Q: What stands out at this site on the target, the protein component of ribonuclease P?

A: A phenylalanine, which sits on a helix beside a nonpolar stretch of sheet, in a surface otherwise rich in lysine and arginine.

Q: Here is the target sequence: MFTFTKNEKLCKRDHIQQLFSAPDSHTIYPLKLLYTPIHTLQAPYQLLISVPKRTFKKAVHRNRLKRLIREAYRLQKHHLPHPTTPYALAIIYIGKELTTYQHIYHTLTQLIEKLNPNIKNDKI

And here is the starting minibinder, 67 residues long: QPSEPERLYLANGRNFQAFFFAYLDYVFDEARRAAAENGGSEEVFEDVIEDLMDDFLSEVMFLEDRQ

Predicted starting complex, target first:
């Protein structure tokens, strides 16, 4: 079942603080992925999605992009390994224009492929 | 006029970590206040966090370019 539940949202102050203090990152335009292990997370992965207001001043455009990114993540998160320590993730839209769902989807596929070797897990 | 993230960066002596901690306190204070005004709504809480983090990341990326 492809879901994206409340428990998968990164929304605790200390967790956000920890993620943005010294994250690992990968960038494939128009997305940037930040990640770090945080042992106190309540799910194997928790995600924050952000679209900078300086680039997109209209909330309707930012919300559209967040929905597309959230949908692409929802459909592809099953490719993430089961980590030994939970991971906090942030996906940041760094594009200067709106783009297609297909572009976001394929970009996220590539970012997950870059992420997977860096995730500590029990599985080979 | 500078944005709230930019104001806090300057107010904390251009120290990114001090600024970041102050901004996170601001974000969560605003989210709690907004949620309280809306019946303790968790959706309002999360929406405010997302909205204010859009400001933060916009300014962080801009500030990094100015280094």
């Amino acid at each position: 079942m492809f879901t994206f539940t409340k428990n998968e949202k990164l929304c605790k102050r200390d967790h956000i603080q920890q993620l943005f203090s010294a994250p690992d990152s990968h960038t494939i335009y128009p997305l940037k992925l930040l990640y770090t292990p945080i042992h106190t997370l309540q799910a194997p992965y928790q995600l924050l999605i952000s679209v900078p207001k300086r680039t997109f001043k209209k909330a309707v455009h930012r919300n559209r992009l967040k929905r597309l990114i959230r949908e692409a993540y929802r459909l592809q998160k099953h490719h993430l390994p089961h980590p030994t320590t939970p991971y906090a993730l942030a996906i940041i839209y760094i594009g200067k224009e709106l783009t297609t769902y297909q572009h976001i989807y394929h970009t996220l596929t590539q970012l997950i492929e870059k992420l997977n070797p860096n995730i500590k897990n029990d599985k080979i | 006029q500078p944005s709230e993230p930019e104001r806090l960066y300057l107010a904390n002596g251009r120290n990114f970590q001090a600024f970041f901690f102050a901004y996170l306190d601001y974000v969560f204070d605003e989210a709690r206040r907004a949620a309280a005004e809306n019946g303790g709504s968790e959706e309002v809480f999360e929406d405010v966090i997302e909205d204010l983090m859009d400001d933060f990341l916009s300014e962080v990326m801009f500030l990094e370019d100015r280094q």

How do they meet?

A: The binder's second helix lies against the target helix bearing that phenylalanine, Phe20. Its acidic third helix crosses the target's sheet and the loop from Val51 to Arg54. None of these binders has been made or assayed, so structures and binding effects alike are computed. Each step starts from the baseline, the best design so far.

Q: What happens with Phe62 to Asp, in the binder's third helix?

A: It scores level with the start, which remains the baseline. Aspartate keeps the ring's contact with target Arg54 and adds a salt bridge, but binder Leu57 and Met61 lose touch with target Ser50 and Ile94, respectively. The gain and losses may cancel.

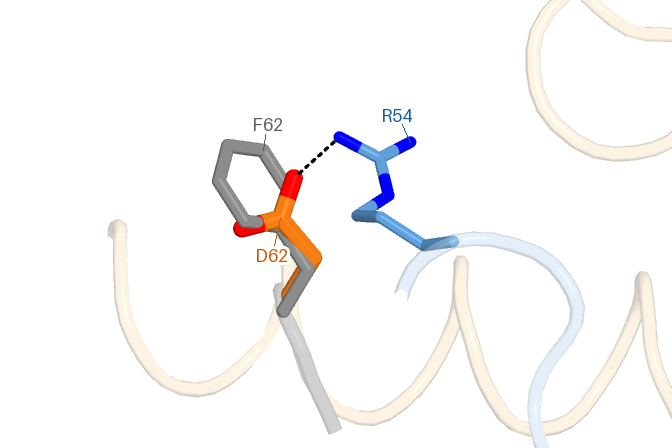
Binder Phe62 to Asp, with the old side chain in gray, the new one in orange and target Arg54 in blue. Dashes in these pictures mark polar contacts in a single prediction; the text follows the consensus of the predictions, so the two can differ.

Q: And Asp25 to Glu together with Phe28 to Ile, in the second helix?

A: Predicted affinity is lower. In the baseline, Asp25 pairs with target Arg13, and Phe28 rests against target Cys11, Lys12, Arg13 and Ile16. The variant cannot be placed reliably on the target, so its contacts are unknown, and neither mutation can be blamed alone.

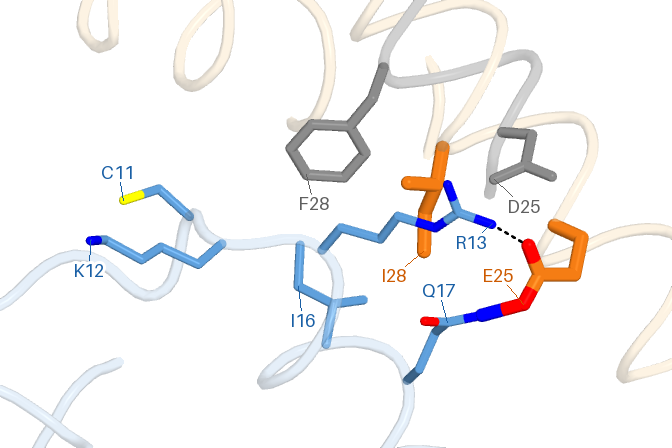
Binder Asp25 to Glu and Phe28 to Ile, with target Cys11, Lys12, Arg13 and Ile16.

Q: What about the binder's own Phe20 to Leu, in the same helix?

A: It scores above the baseline and is carried forward. Leucine keeps the contacts with target Gln17 and Phe20 and also reaches target Ser21. Binder Gln17 gains hydrogen bonds to that serine, though binder Phe21 leaves target Gln17. A slimmer nonpolar side chain may let the helices settle together more closely.

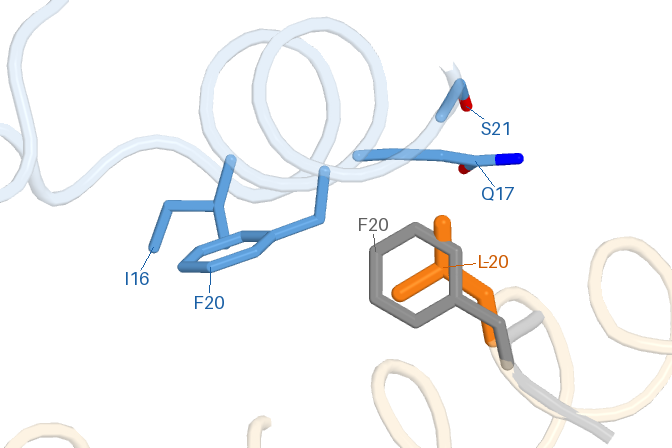
Binder Phe20 to Leu, beside target Ile16, Gln17, Phe20 and Ser21.

Q: How does Asp54 to Asn fare, in the third helix?

A: This mutation is predicted to be harmful. Asparagine preserves the hydrogen bonds to target Ser50 and the Val51 backbone, but loses the packing against Val51 and the salt bridges to target Arg62 and Lys66. Since the side chains are so similar in shape, the missing negative charge is the likely cause.

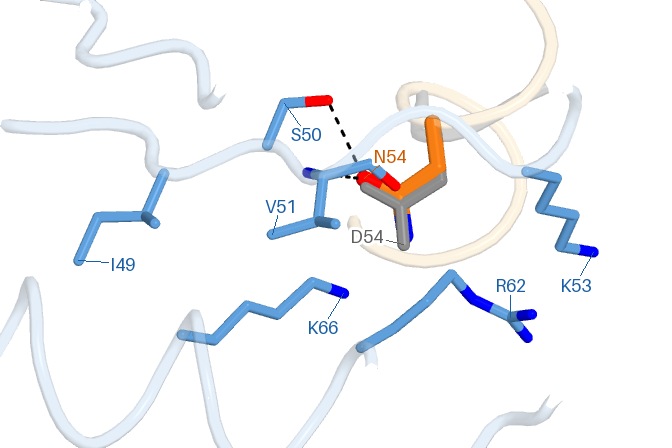
Binder Asp54 to Asn, among target Ser50, Val51, Lys53, Arg62 and Lys66.

Q: What does Leu24 to Asp do in the second helix?

A: It scores far below the baseline. Leucine lies against target Arg13, Ile16 and Gln17, while the aspartate variant has no dependable modelled arrangement. A short, charged group is probably a poor cover for isoleucine and the carbon stems of its neighbours.

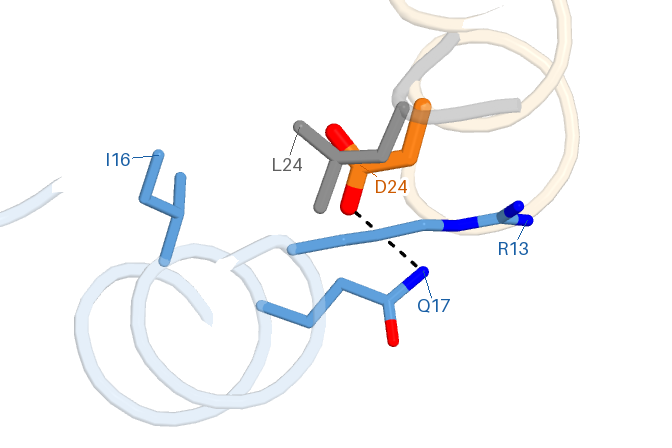
Binder Leu24 to Asp, with target Arg13, Ile16 and Gln17.

Q: And next door, Asp25 to Thr?

A: That is predicted to be harmless, though without a gain, so Asp25 stays. The salt bridge to target Arg13 becomes a hydrogen bond, suggesting that a neutral polar partner is enough here.

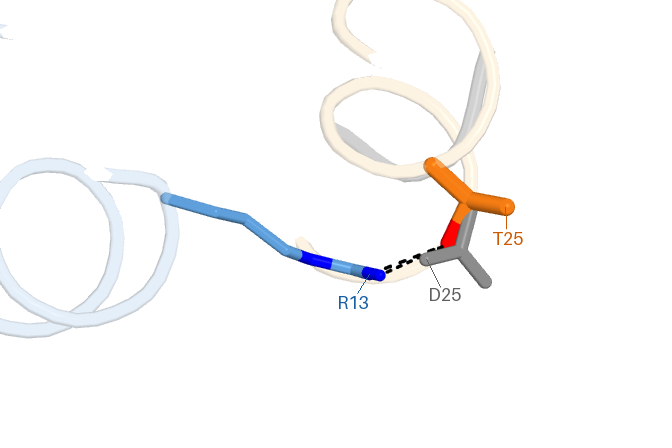
Binder Asp25 to Thr, beside target Arg13.

Q: What comes of Ser58 to Thr, in the third helix?

A: Predicted affinity is about the same, and serine is retained. In this baseline, serine touches target Pro52 and Arg54. Threonine touches Arg54 and hydrogen bonds to the target backbone at Lys53 and Arg54. Either small hydroxyl side chain seems to suit this loop.

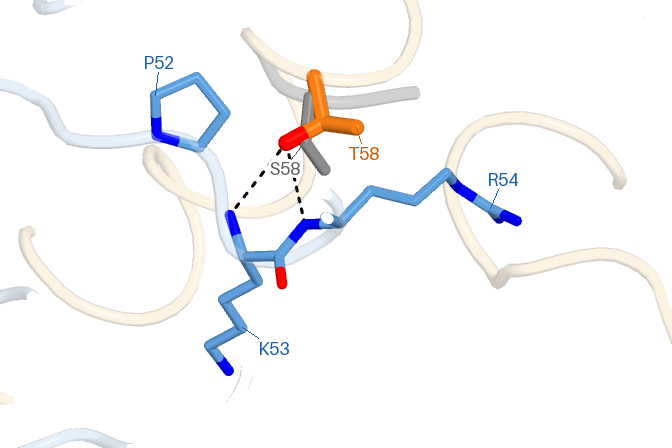
Binder Ser58 to Thr, with target Pro52, Lys53 and Arg54.

Q: Back in the second helix, what about Leu24 to Arg?

A: Predicted affinity is far lower. Where leucine fits against target Arg13, Ile16 and Gln17, arginine yields no trustworthy placement of the binder. With either charge faring badly, the position appears to need nonpolar packing.

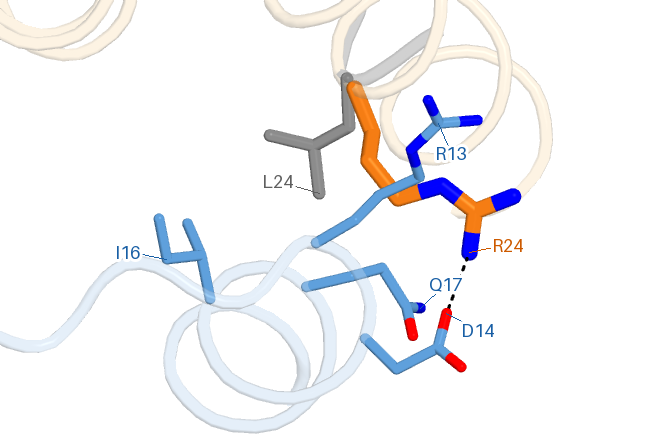
Binder Leu24 to Arg, near target Arg13, Asp14, Ile16 and Gln17.

Q: Suppose one step combines Leu57 to Val and Phe62 to Glu, in the third helix?

A: The pair is predicted to be helpful, and both join the baseline. Valine keeps leucine's contacts with target Phe20, Ser50 and Ile92 and adds Pro52. Phe62 has no consistent partner by now, whereas glutamate lies against target Arg54 and forms a salt bridge with it. Binder Met53 also gains contact with target Leu48. Better packing, charge pairing or both could be responsible, as neither mutation appears alone.

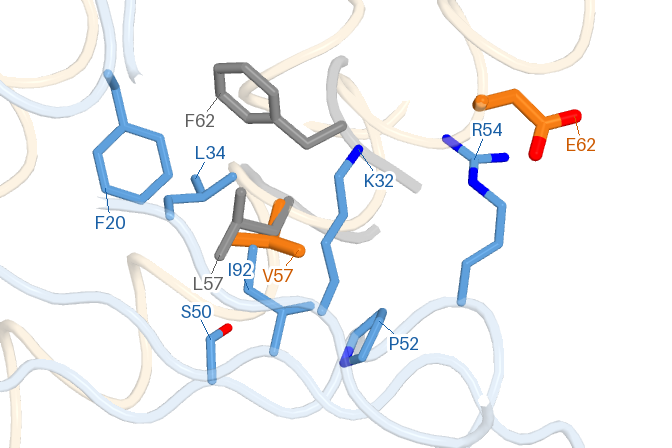
Binder Leu57 to Val and Phe62 to Glu, with target Phe20, Ser50, Pro52, Arg54 and Ile92.

Q: What about Glu46 to Tyr, earlier in that helix?

A: Predicted affinity is higher, making this the new baseline. Glutamate only grazes target Lys6, while tyrosine settles against target Lys9 and Cys11. Its broad ring probably covers loop surface that the acid leaves unused.

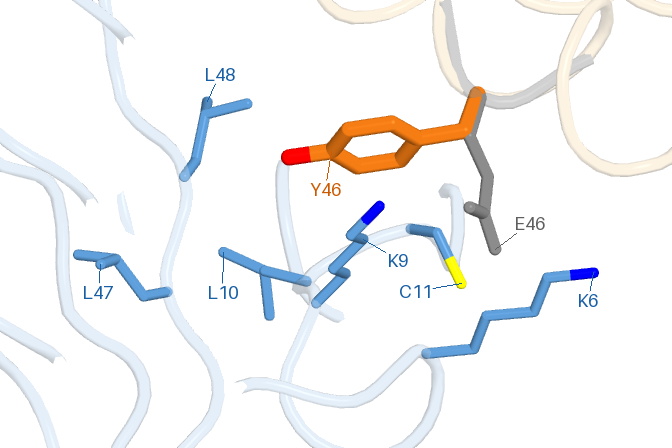
Binder Glu46 to Tyr, near target Lys6, Lys9, Leu10 and Cys11.

Q: How does Phe16 to Tyr compare, in the second helix?

A: It scores about even and is not adopted. Phenylalanine just brushes target Phe20, and tyrosine adds a hydrogen bond to that residue's backbone. The bond may merely repay the cost of taking the hydroxyl away from water.

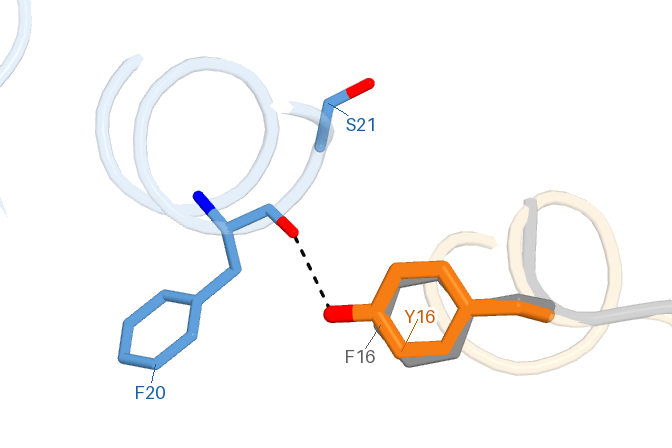
Binder Phe16 to Tyr, beside target Phe20 and Ser21.

Q: And Phe16 to Ala?

A: That is predicted to be very harmful. The ring's light touch on target Phe20 gives way to no lasting contact. Binder Leu20 also loses target Ser21, and binder Glu62 stops packing against target Arg54, although binder Asp54 gains packing against target Arg62. So slight a direct contact hardly explains the drop; the ring may instead support the binder's fold or position its neighbours.

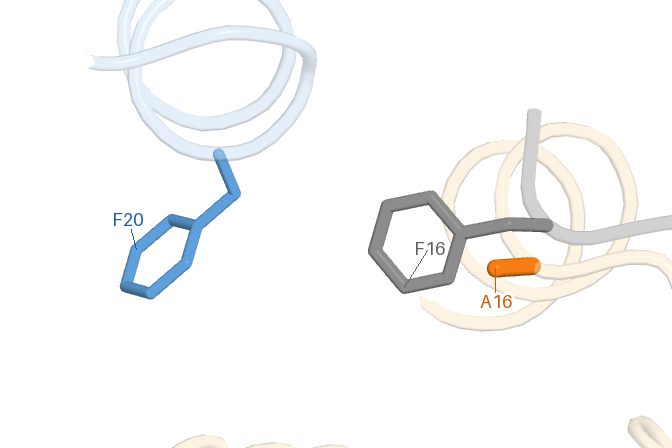
Binder Phe16 to Ala, with target Phe20.

Q: One turn along, what does Leu20 to Val do?

A: The variant scores far below the baseline. Leucine spans target Gln17, Phe20 and Ser21, but valine reaches only Gln17. It is apparently too short, and its branching near the backbone is also less suited to a helix.

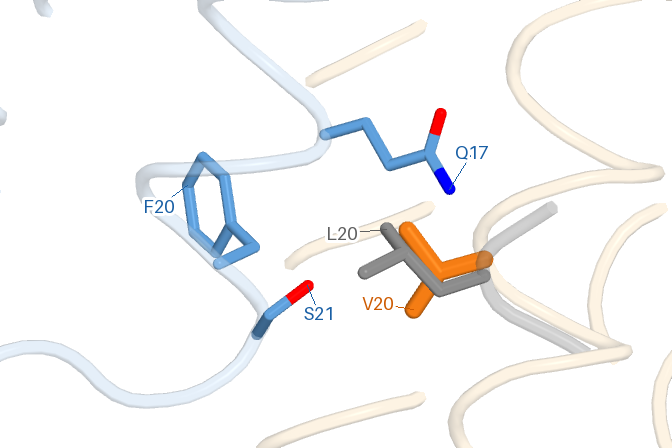
Binder Leu20 to Val, with target Gln17, Phe20 and Ser21.

Q: What about Tyr46 to Arg with Asp51 to Glu, in the third helix?

A: Together they make predicted affinity far lower. Tyrosine's packing against target Lys9 and Cys11 is gone, and arginine only skims target Lys6. Glu51 keeps aspartate's salt bridge to target Lys53 but loses the one to Arg62. Binder Asp54 and Met61 also lose packing against target Lys53 and Pro52, respectively. Added positive charge may sit poorly on this basic surface, but the mutations' effects cannot be separated.

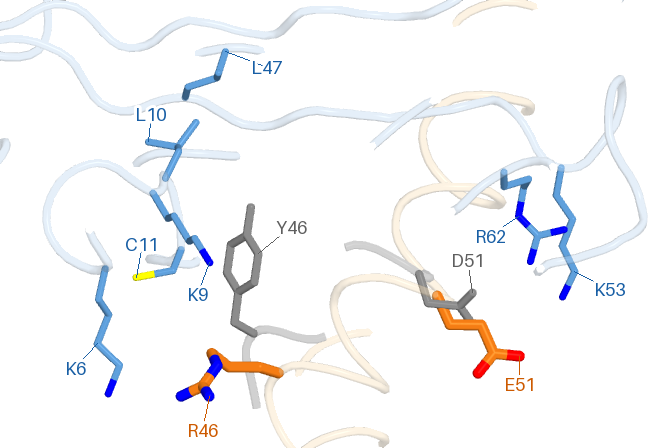
Binder Tyr46 to Arg and Asp51 to Glu, with target Lys6, Lys9, Cys11, Lys53 and Arg62.

Q: How does the binder take Leu20 to Asp?

A: The mutation is predicted to be very harmful. Aspartate holds none of leucine's contacts with target Gln17, Phe20 and Ser21, and binder Gln17 lets go of that serine too. New contacts along the third helix, including binder Tyr46 against target Lys6, do not compensate. A short acid presumably prefers water to the target's aromatic ring.

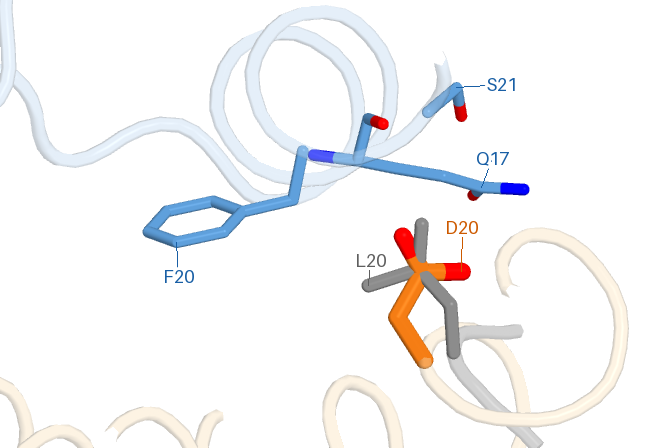
Binder Leu20 to Asp, near target Gln17, Phe20 and Ser21.

Q: And Glu59 to Phe, in the third helix?

A: It scores above the baseline and replaces it. Glutamate forms a salt bridge with target Arg54, whereas phenylalanine finds no regular partner on the target. Binder Asp65 now pairs with Arg54, while binder Glu50, Asp54 and Glu62 lose some contact with target Lys66, Lys53 and Arg54, respectively. These contacts do not clearly explain the gain.

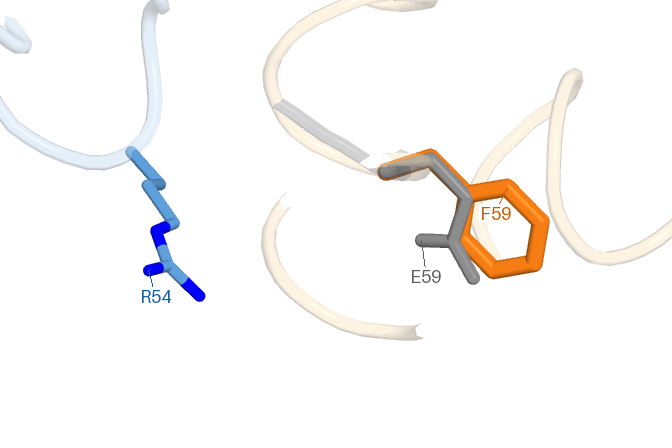
Binder Glu59 to Phe, with target Arg54.

Q: What happens with Leu20 to Trp in the second helix?

A: Predicted affinity is lower, so leucine stays. Tryptophan retains target Gln17 and Phe20 and trades Ser21 for Ile16, while binder Val57 gains contact with target Pro52. However, binder Gln17 loses its hydrogen bonds and packing with target Ser21. Like the original phenylalanine, a bulky ring may hold this part of the helix away.

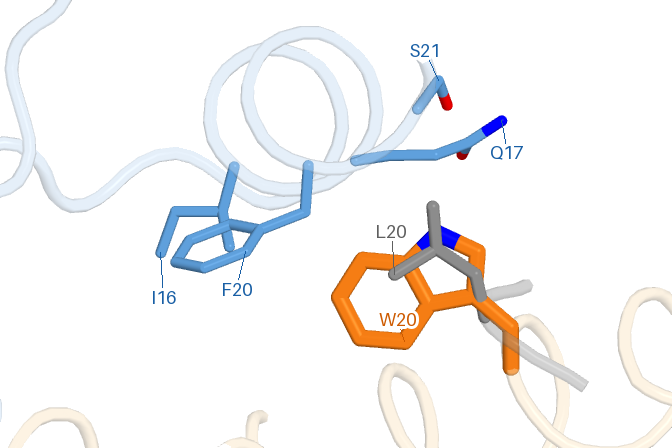
Binder Leu20 to Trp, among target Ile16, Gln17, Phe20 and Ser21.

Q: How does Phe16 to Tyr fare now that the binder carries Phe59?

A: Again it is predicted to be harmless, and the baseline stands. A glancing contact with target Phe20 becomes a hydrogen bond to its backbone, and binder Glu62 regains packing against target Arg54. The ring seems to matter more than the hydroxyl.

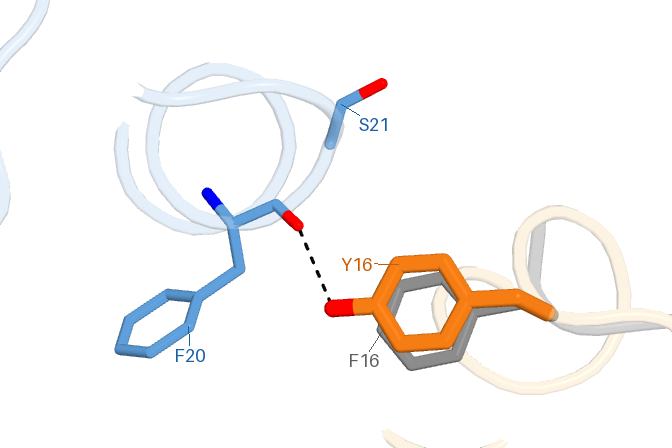
Binder Phe16 to Tyr, with target Phe20 and Ser21.

Q: Which design is best overall?

A: The one carrying Phe20 to Leu, Glu46 to Tyr, Leu57 to Val, Glu59 to Phe and Phe62 to Glu. It scores far above the start, and its interface is predicted with confidence.

Its sequence is: QPSEPERLYLANGRNFQAFLFAYLDYVFDEARRAAAENGGSEEVFYDVIEDLMDDFVSFVMELEDRQ

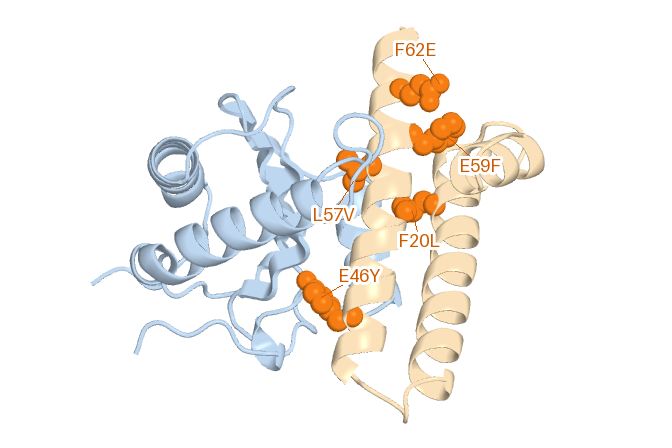
The whole final complex, with the target in pale blue, the binder in pale orange and side chains that differ from the start as orange spheres.

Q: What does this target want from a binder?

A: Along the binder's second helix, the predictions favor nonpolar packing against the target stretch from Cys11 to Ser21. Leucine is the preferred residue among those tried at 20 and 24, with Phe28 extending the patch and binder Gln17 hydrogen bonding to target Ser21. Binder position 16 favors an aromatic ring despite its slight contact, while 25 accepts aspartate or threonine.

Along the third helix, they favor tyrosine at 46 and a negative charge at 54, facing target Arg62 and Lys66. Binder Glu42, Glu50, Asp51, Asp55 and Asp65 supply further modelled salt bridges. Binder Met53, Phe56 and Val57 cover the nonpolar surface around target Phe20, Leu48 and Ile92, and serine or threonine suits binder position 58. Not every acid is needed, since phenylalanine scores above glutamate at 59.

In the binder, the predictions argue against either charge at 24, a short, acidic or bulky aromatic side chain at 20, removing the ring at 16, and neutralizing Asp54.